An acidic protein surface poses a chemical problem for a binder: its carboxylates are already well solvated, so whatever displaces the water must offer something in return. The site considered here, on a CDI immunity protein domain-containing protein from Paenibacillaceae, mixed aspartates and glutamates with tyrosines and scattered basic groups, spread over helices, strands and loops.

Target sequence: MNTVYDDKNKLILMYEEKGLEKGSVIDVLGDFVLEHDIVKVLEGFLNEYIERRDYMGVIYSDEYDVGDEGYFGENRVLFYYGVDDNYDIVSYKELYDYLQVACNFYIEKNSDKKDEINEYLLRIKSKYGIEE

Starting sequence of the 94-residue minibinder: SNEIIKELIKALKENEDDVIKAAVLAIFYLMKNEDVDAELALELIEVLFEKLDEILADDDVSEDEKEDARSLRFILNKVFNKAVEKYEEEKANQ

Folding the sequences together gives this model.
Amino acid sequence: MNTVYDDKNKLILMYEEKGLEKGSVIDVLGDFVLEHDIVKVLEGFLNEYIERRDYMGVIYSDEYDVGDEGYFGENRVLFYYGVDDNYDIVSYKELYDYLQVACNFYIEKNSDKKDEINEYLLRIKSKYGIEE
Amino acid sequence: SNEIIKELIKALKENEDDVIKAAVLAIFYLMKNEDVDAELALELIEVLFEKLDEILADDDVSEDEKEDARSLRFILNKVFNKAVEKYEEEKANQ
Repeated sequence: MNTVYDDKNKLILMYEEKGLEKGSVIDVLGDFVLEHDIVKVLEGFLNEYIERRDYMGVIYSDEYDVGDEGYFGENRVLFYYGVDDNYDIVSYKELYDYLQVACNFYIEKNSDKKDEINEYLLRIKSKYGIEE
Repeated sequence: SNEIIKELIKALKENEDDVIKAAVLAIFYLMKNEDVDAELALELIEVLFEKLDEILADDDVSEDEKEDARSLRFILNKVFNKAVEKYEEEKANQ
């Protein structure tokens, strides 16, 4: 193989394999997994709050009242990435599916974190009310 | 447009570091929404990578500023890949 492996492209392929195609979710989670502390990120999803930047972030719909101009539906999470007004809205179930892929990707490269990350995922699943 | 890219390159070379974030976001917008010269875009992108790497290597920069720089570099990598594809297309059509 004559080229340097691109971690972002591998993550994109993993999402494609699962049929998960919401690009803003993939880009934000890619940034989180590749550039930031995964444990801090998972605590944010568990607590349903992640510190935002003006050019990317995660917003839980419970920050809005019904009728507010920006309201995007009950029990929804909005992902935005970049300055181009692109965003994706997901249910808690969809978000959990995206998180599982991102965490599995991280674990493949950081297997010593597997048990800790999987514990966070179970707590998030419970918090979001997701049943098998 | 191309004129905006030239002005951003000039500002960055004059060590106006407060322009770095605005320039990353501008080239992201321009590459997505405008027909800009790929070679010129790559020139700006290269300067921006150098500036962001300087921030990340500077032990006096706070962790919050480094986190911001890492996320900006992540955006810039996406822009870079698109600019390389466009550059290669332009050369193939000569």

The binder met the target through its helices 2 and 4. Each design was compared with the parent, meaning the best sequence up to that point. Every structure and every effect on binding described here came from computation rather than experiment.

Swapping L to R at position 72 was predicted to leave a much weaker binder. L72, in helix 4, had rested against target Y55, whereas the variant could not be placed reliably on the target. A charged group was probably a poor replacement for this nonpolar contact.

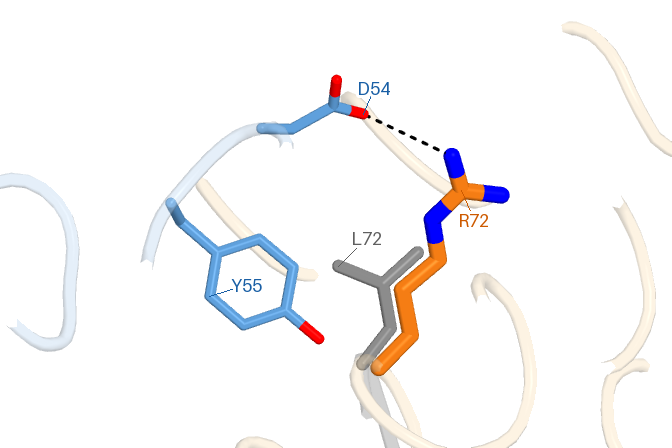
L to R at position 72 beside target D54 and Y55, with the old side chain gray, the new one orange and target residues blue. In every panel, a dashed line is a polar contact in that particular model; the text goes by what most predictions agree on, which may be fewer bonds.

The model suggested that L to W at the same position left affinity far lower. Again no dependable complex emerged. Since tryptophan is also hydrophobic, the space beside target Y55 seemed to limit size and shape as well. The parent kept L72.

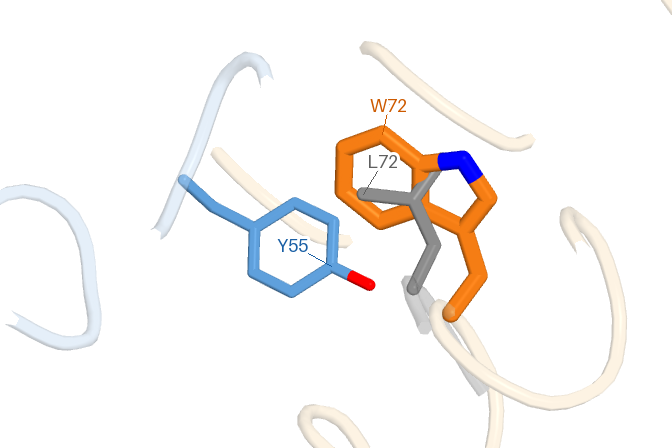
L to W at position 72, near target Y55.

The next design combined F to Y at position 74 with N to A at position 81, and of the two, parent and variant, the predicted better binder was the variant. Y74 lay where phenylalanine had, against target K8, G30, D31, L34 and E35. Farther along helix 4, N81 had lacked a lasting contact, while A81 touched target Y5. That small nonpolar contact may have helped offset a lost salt bridge from binder E67 to target R53, though neither substitution was isolated. Both were carried forward.

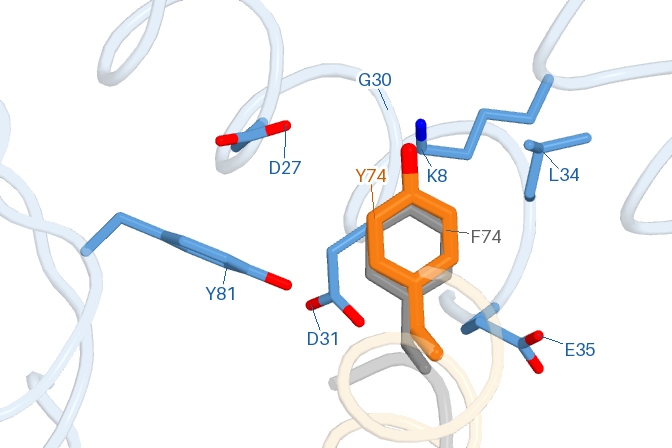
F to Y at position 74, among target K8, D27, G30, D31, L34, E35 and Y81.

In silico, affinity declined with K to H at position 21 and N to R at position 33, both in helix 2. H21 still leaned on target Y55 but made a hydrogen bond to target D54 where lysine had made a salt bridge. R33 formed a salt bridge with target D84, which asparagine had only grazed, and binder D68 lost its backbone hydrogen bond to target Y55. The new ion pair apparently did not cover the losses.

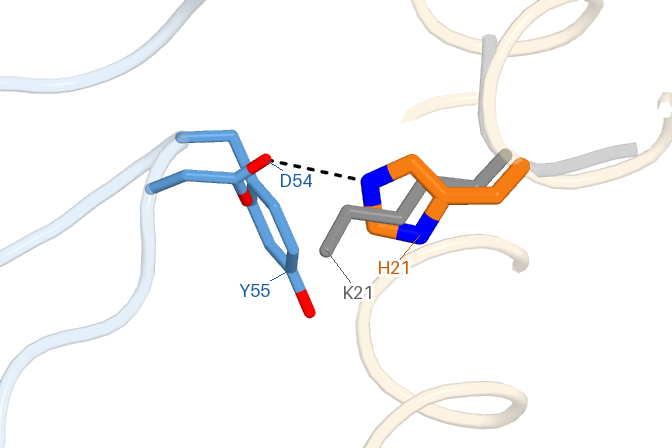
K to H at position 21, with target D54 and Y55.

With E to M at position 67, predicted affinity worsened sharply. Both side chains lay against target H36. Binder R70 lost its hydrogen bond to the backbone of target E35, while binder Y74 gained contact with target D27. These shifts hardly explained so large a drop; a negative charge near target R53 may have mattered even without a steady salt bridge.

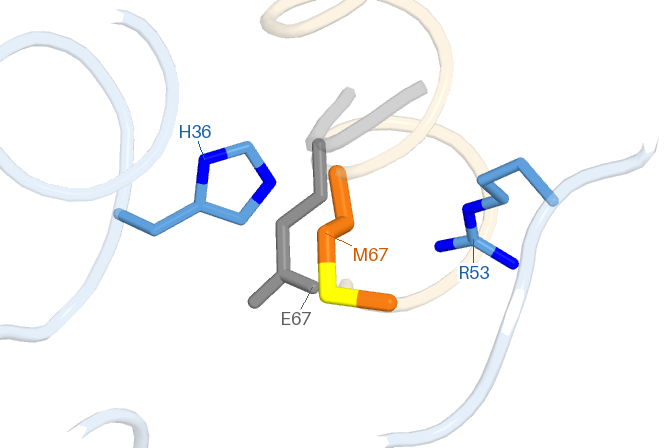
E to M at position 67, near target H36 and R53.

After K to D at position 21, the binder was expected to hold the target far more loosely than the parent did. Lysine had paired with target D54 and lain along Y55; with aspartate, the binding arrangement became uncertain. The reversal plausibly turned attraction into repulsion between carboxylates.

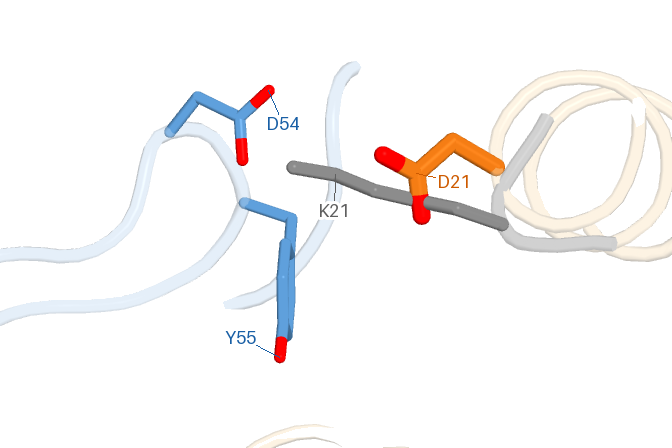
K to D at position 21, overlaid on the parent's pose beside target D54 and Y55.

Introducing F to R at position 28 and D to E at position 68 gave a much weaker predicted binder, with no trustworthy pose. F28, in helix 2, had covered target Y81 and G82. D68, in helix 4, had formed a salt bridge with target R53 and hydrogen bonds with Y55. Either charge on a nonpolar patch or an overlong acid could have been responsible.

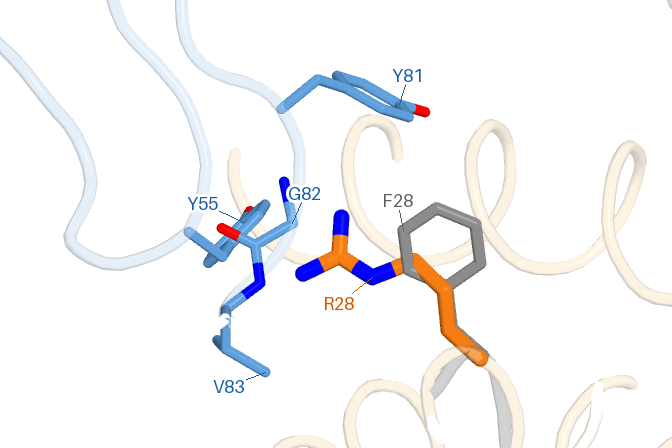
F to R at position 28, overlaid on the parent's pose near target Y55, Y81, G82 and V83.

According to the model, N to H at position 33 with K to N at position 78 left affinity higher than before. H33 turned a glancing contact with target D84 into packing and a hydrogen bond. K78, in helix 4, had paired with target D27 but also sat close to the like charge of target K8; neutral N78 instead hydrogen-bonded to target K8 and Y81. Binder Y74 also gained hydrogen bonds to K8 and the D27 backbone. Relief of repulsion may have contributed, alongside the new histidine contact. This design became the parent.

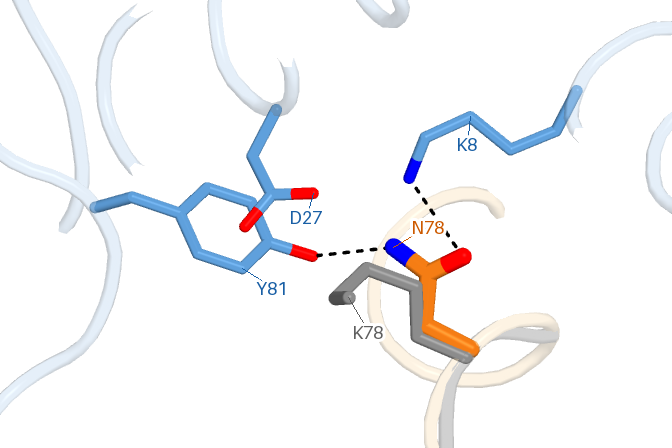
K to N at position 78, with target K8, D27 and Y81.

Between the parent and a design carrying K to R at position 32 and S to N at position 71, the computed better binder was the parent. In helix 2, R32 kept the salt bridge to target D84 but lost lysine's packing there. In helix 4, N71 kept serine's contacts with target H36 and Y55 and reached M56, but dropped the hydrogen bond to D31. Binder I75 left target M56, and binder D64 gained a salt bridge with target R53 while nearing the like charge of E51. The larger side chains perhaps fitted less closely.

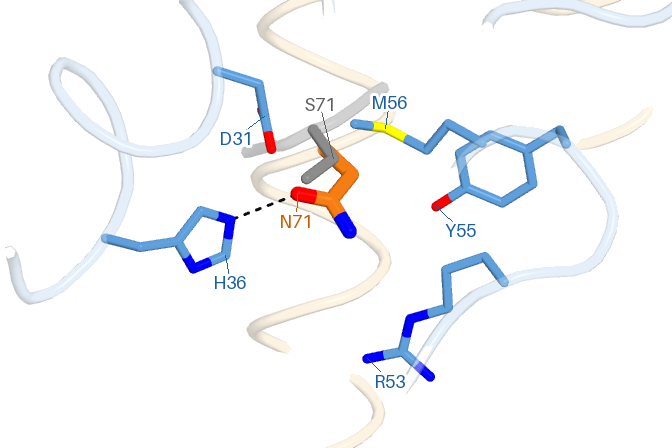
S to N at position 71, among target D31, H36, R53, Y55 and M56.

Computed affinity fell relative to the parent with K to R at position 21 and D to Q at position 68. R21 preserved the salt bridge to target D54 but no longer lay on Y55. Q68 merely touched target R53, giving up aspartate's salt bridge and its bonds to Y55. Binder S71 also lost contact with Y55, so a general loosening around that tyrosine was a likely cause.

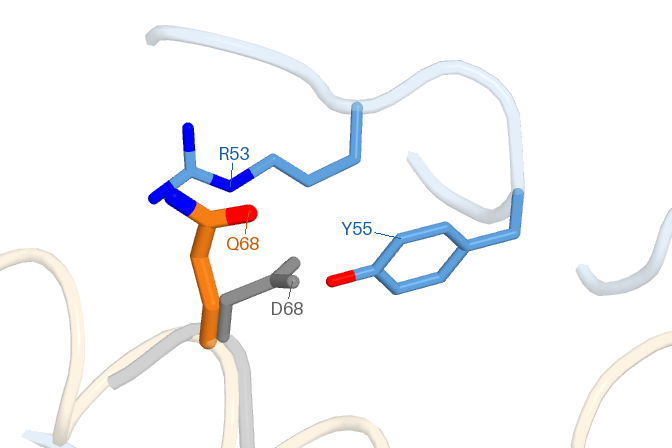
D to Q at position 68, beside target R53 and Y55.

For F to L at position 28 with Y to G at position 74, predicted affinity was roughly maintained. L28 kept contact with target Y81 but not G82. Glycine gave up tyrosine's extensive packing and hydrogen bonds, only brushing target D31, E35 and Y81. Binder R70 and S71 also lost hydrogen bonds, while binder D64 paired with target R53 and binder E67 bonded to H36. Those gains may have compensated, but the contacts did not readily explain the tie. The parent was retained.

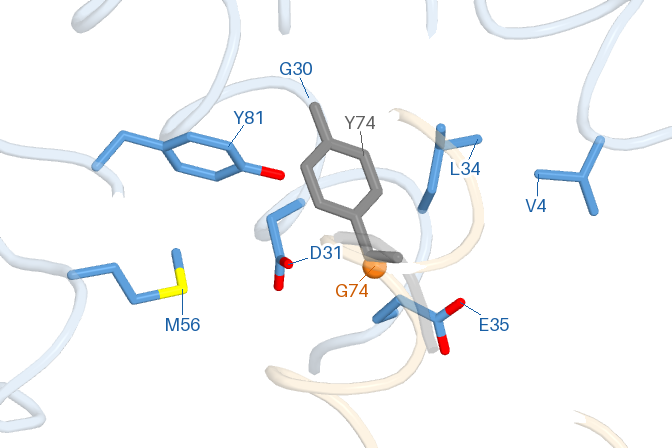
Y to G at position 74, surrounded by target V4, G30, D31, L34, E35, M56 and Y81.

After N to K at position 78 and A to K at position 81, the modelled hold on the target was far looser. K78 recovered its salt bridge with target D27 at the expense of the hydrogen bonds to target K8 and Y81. K81 still touched target Y5 and added a hydrogen bond to N9, while binder Y74 and I75 lost contacts with target D31 and M56, respectively. Extra positive charge near target K8 may have outweighed the gains.

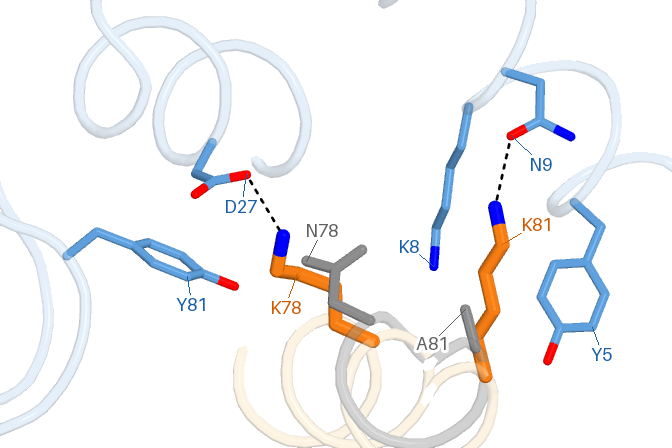
N to K at position 78 and A to K at position 81, with target Y5, K8, N9, D27 and Y81.

Swapping F to Y at position 49 and S to V at position 71 left a far weaker binder in the prediction. Position 49, in helix 3, made no persistent target contact either way. V71 touched target Y55 and M56 but could not reproduce serine's hydrogen bonds to D31 and H36. Helix 2 contacts shifted too, with binder K32 and H33 losing their bonds to target D84. The missing serine hydroxyl was a plausible cause, although Y49 could have acted through the fold.

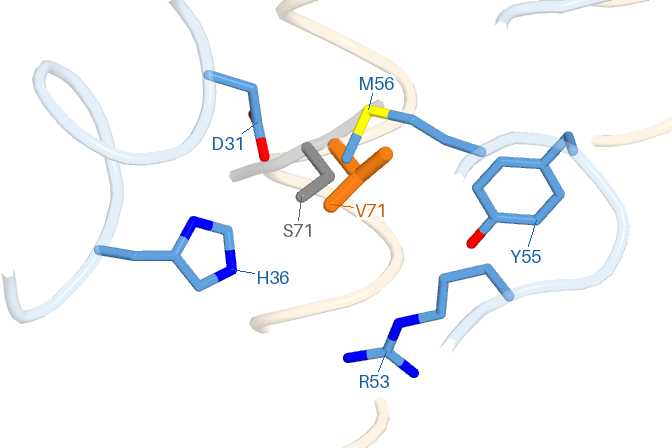
S to V at position 71, near target D31, H36, R53, Y55 and M56.

The model put affinity far lower for F to R at position 28 with Y to F at position 74. It found no convincing complex to replace the parent's, where F28 covered target Y81 and G82 and Y74 hydrogen-bonded to K8 and the D27 and D31 backbone. Phenylalanine lacks the hydroxyl, but it had been accommodated in the starting design. Suspicion therefore fell on R28, common to both poorly placed designs that contained it.

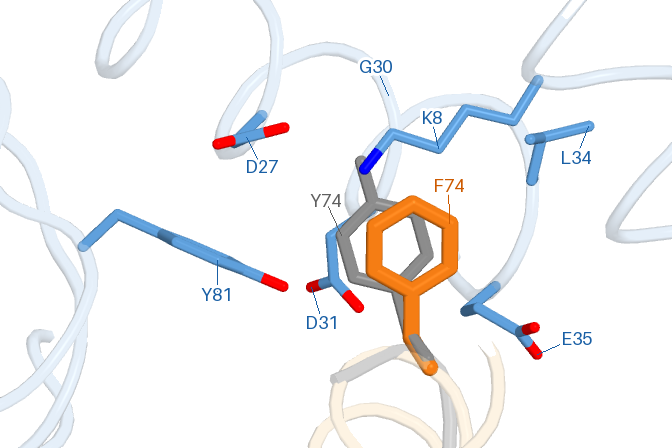
Y to F at position 74, among target K8, D27, G30, D31, L34, E35 and Y81.

Of the parent and a variant with D to E at position 53, the variant was predicted to bind better. This helix 3 aspartate had made no regular contact, whereas glutamate reached target M1. Its extra methylene probably supplied the reach, and glutamate's greater helix propensity may also have helped. E53 was carried forward.

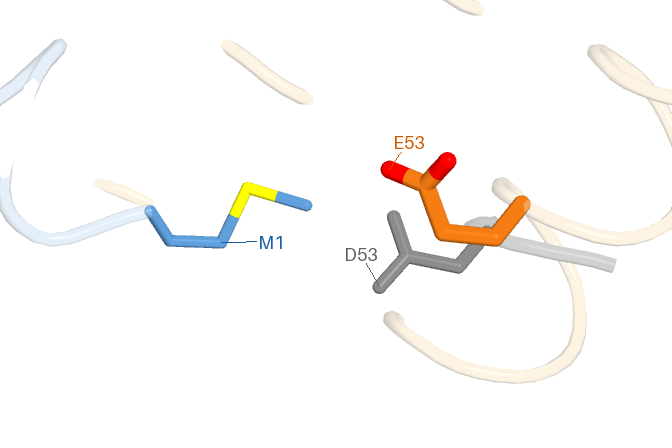
D to E at position 53, beside target M1.

In silico, F to M at position 28 with E to D at position 67 improved affinity over the parent. M28 covered target Y81 and G82 as phenylalanine had. D67 stayed against target H36 but lacked the salt bridge to R53 that glutamate showed in this parent, and binder R70 lost its hydrogen bond to the E35 backbone. The contacts left the gain unexplained, though flexible methionine may have fitted more snugly. Both substitutions were kept.

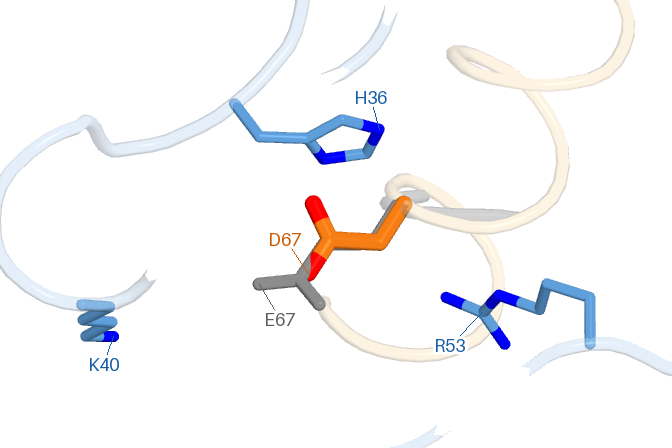
E to D at position 67, near target H36, K40 and R53.

With D to Q at position 67 and R to M at position 73, predicted affinity worsened greatly. Q67 remained on target H36 and added a hydrogen bond to the E35 backbone, and binder Y74 gained contact with target L34. However, M73 had no stable partner, whereas arginine in this helix 4 position had formed a salt bridge with target E35. Losing that pair, the negative charge at 67, or both probably caused the drop.

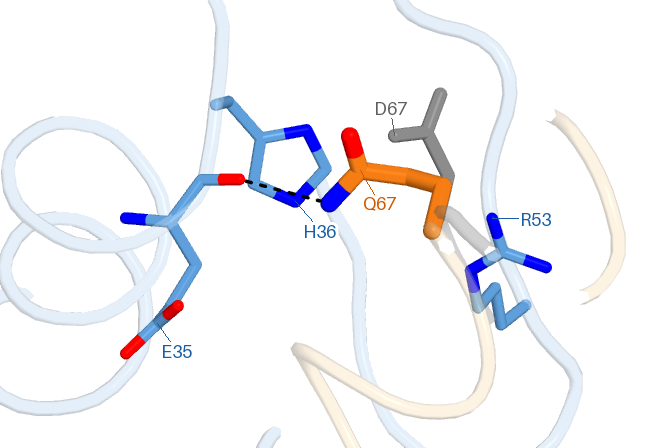
D to Q at position 67, with target E35, H36 and R53.

The best design overall carried M28, H33, E53, D67, Y74, N78 and A81. It was predicted to bind far better than the start, with a confidently modelled interface.

Final sequence: SNEIIKELIKALKENEDDVIKAAVLAIMYLMKHEDVDAELALELIEVLFEKLEEILADDDVSEDEKDDARSLRYILNNVFAKAVEKYEEEKANQ

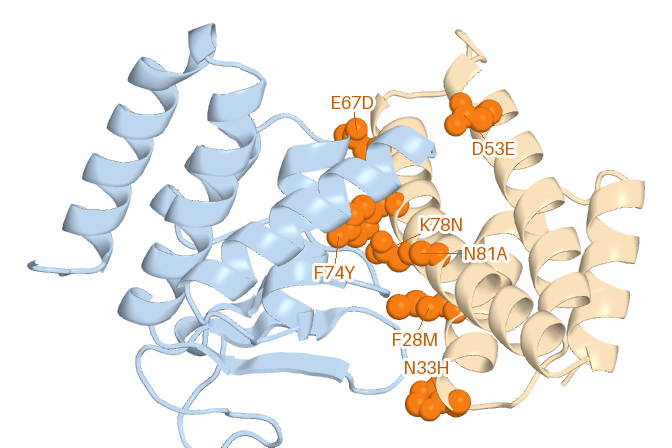
The final complex, with the target pale blue, the binder pale orange and side chains that differ from the start as orange spheres.

The predictions favored a binder that surrounded target Y55 with nonpolar L25, L72 and I75, flanked by K21 pairing with target D54 and D68 engaging target R53 and Y55. They also favored a small hydroxyl at 71 for target D31 and H36, an acid at 67, R73 opposite target E35, and K32 and H33 at target D84. Position 28 suited a hydrophobic side chain over target Y81 and G82. Toward the target's N-terminal end, the preferred residues were neutral, polar N78, small A81 and E53 with its longer reach. Y74 made broad contacts, although the tie with glycine cautioned against calling it essential.

The clearest things to avoid were arginine or tryptophan at 72, aspartate at 21 and methionine at 67. Paired substitutions argued less directly against arginine at 28, replacing D68 or S71, and lysines at 78 and 81. Acidic as this target was, the predictions favored charge matched to each local neighborhood over simply adding positive residues.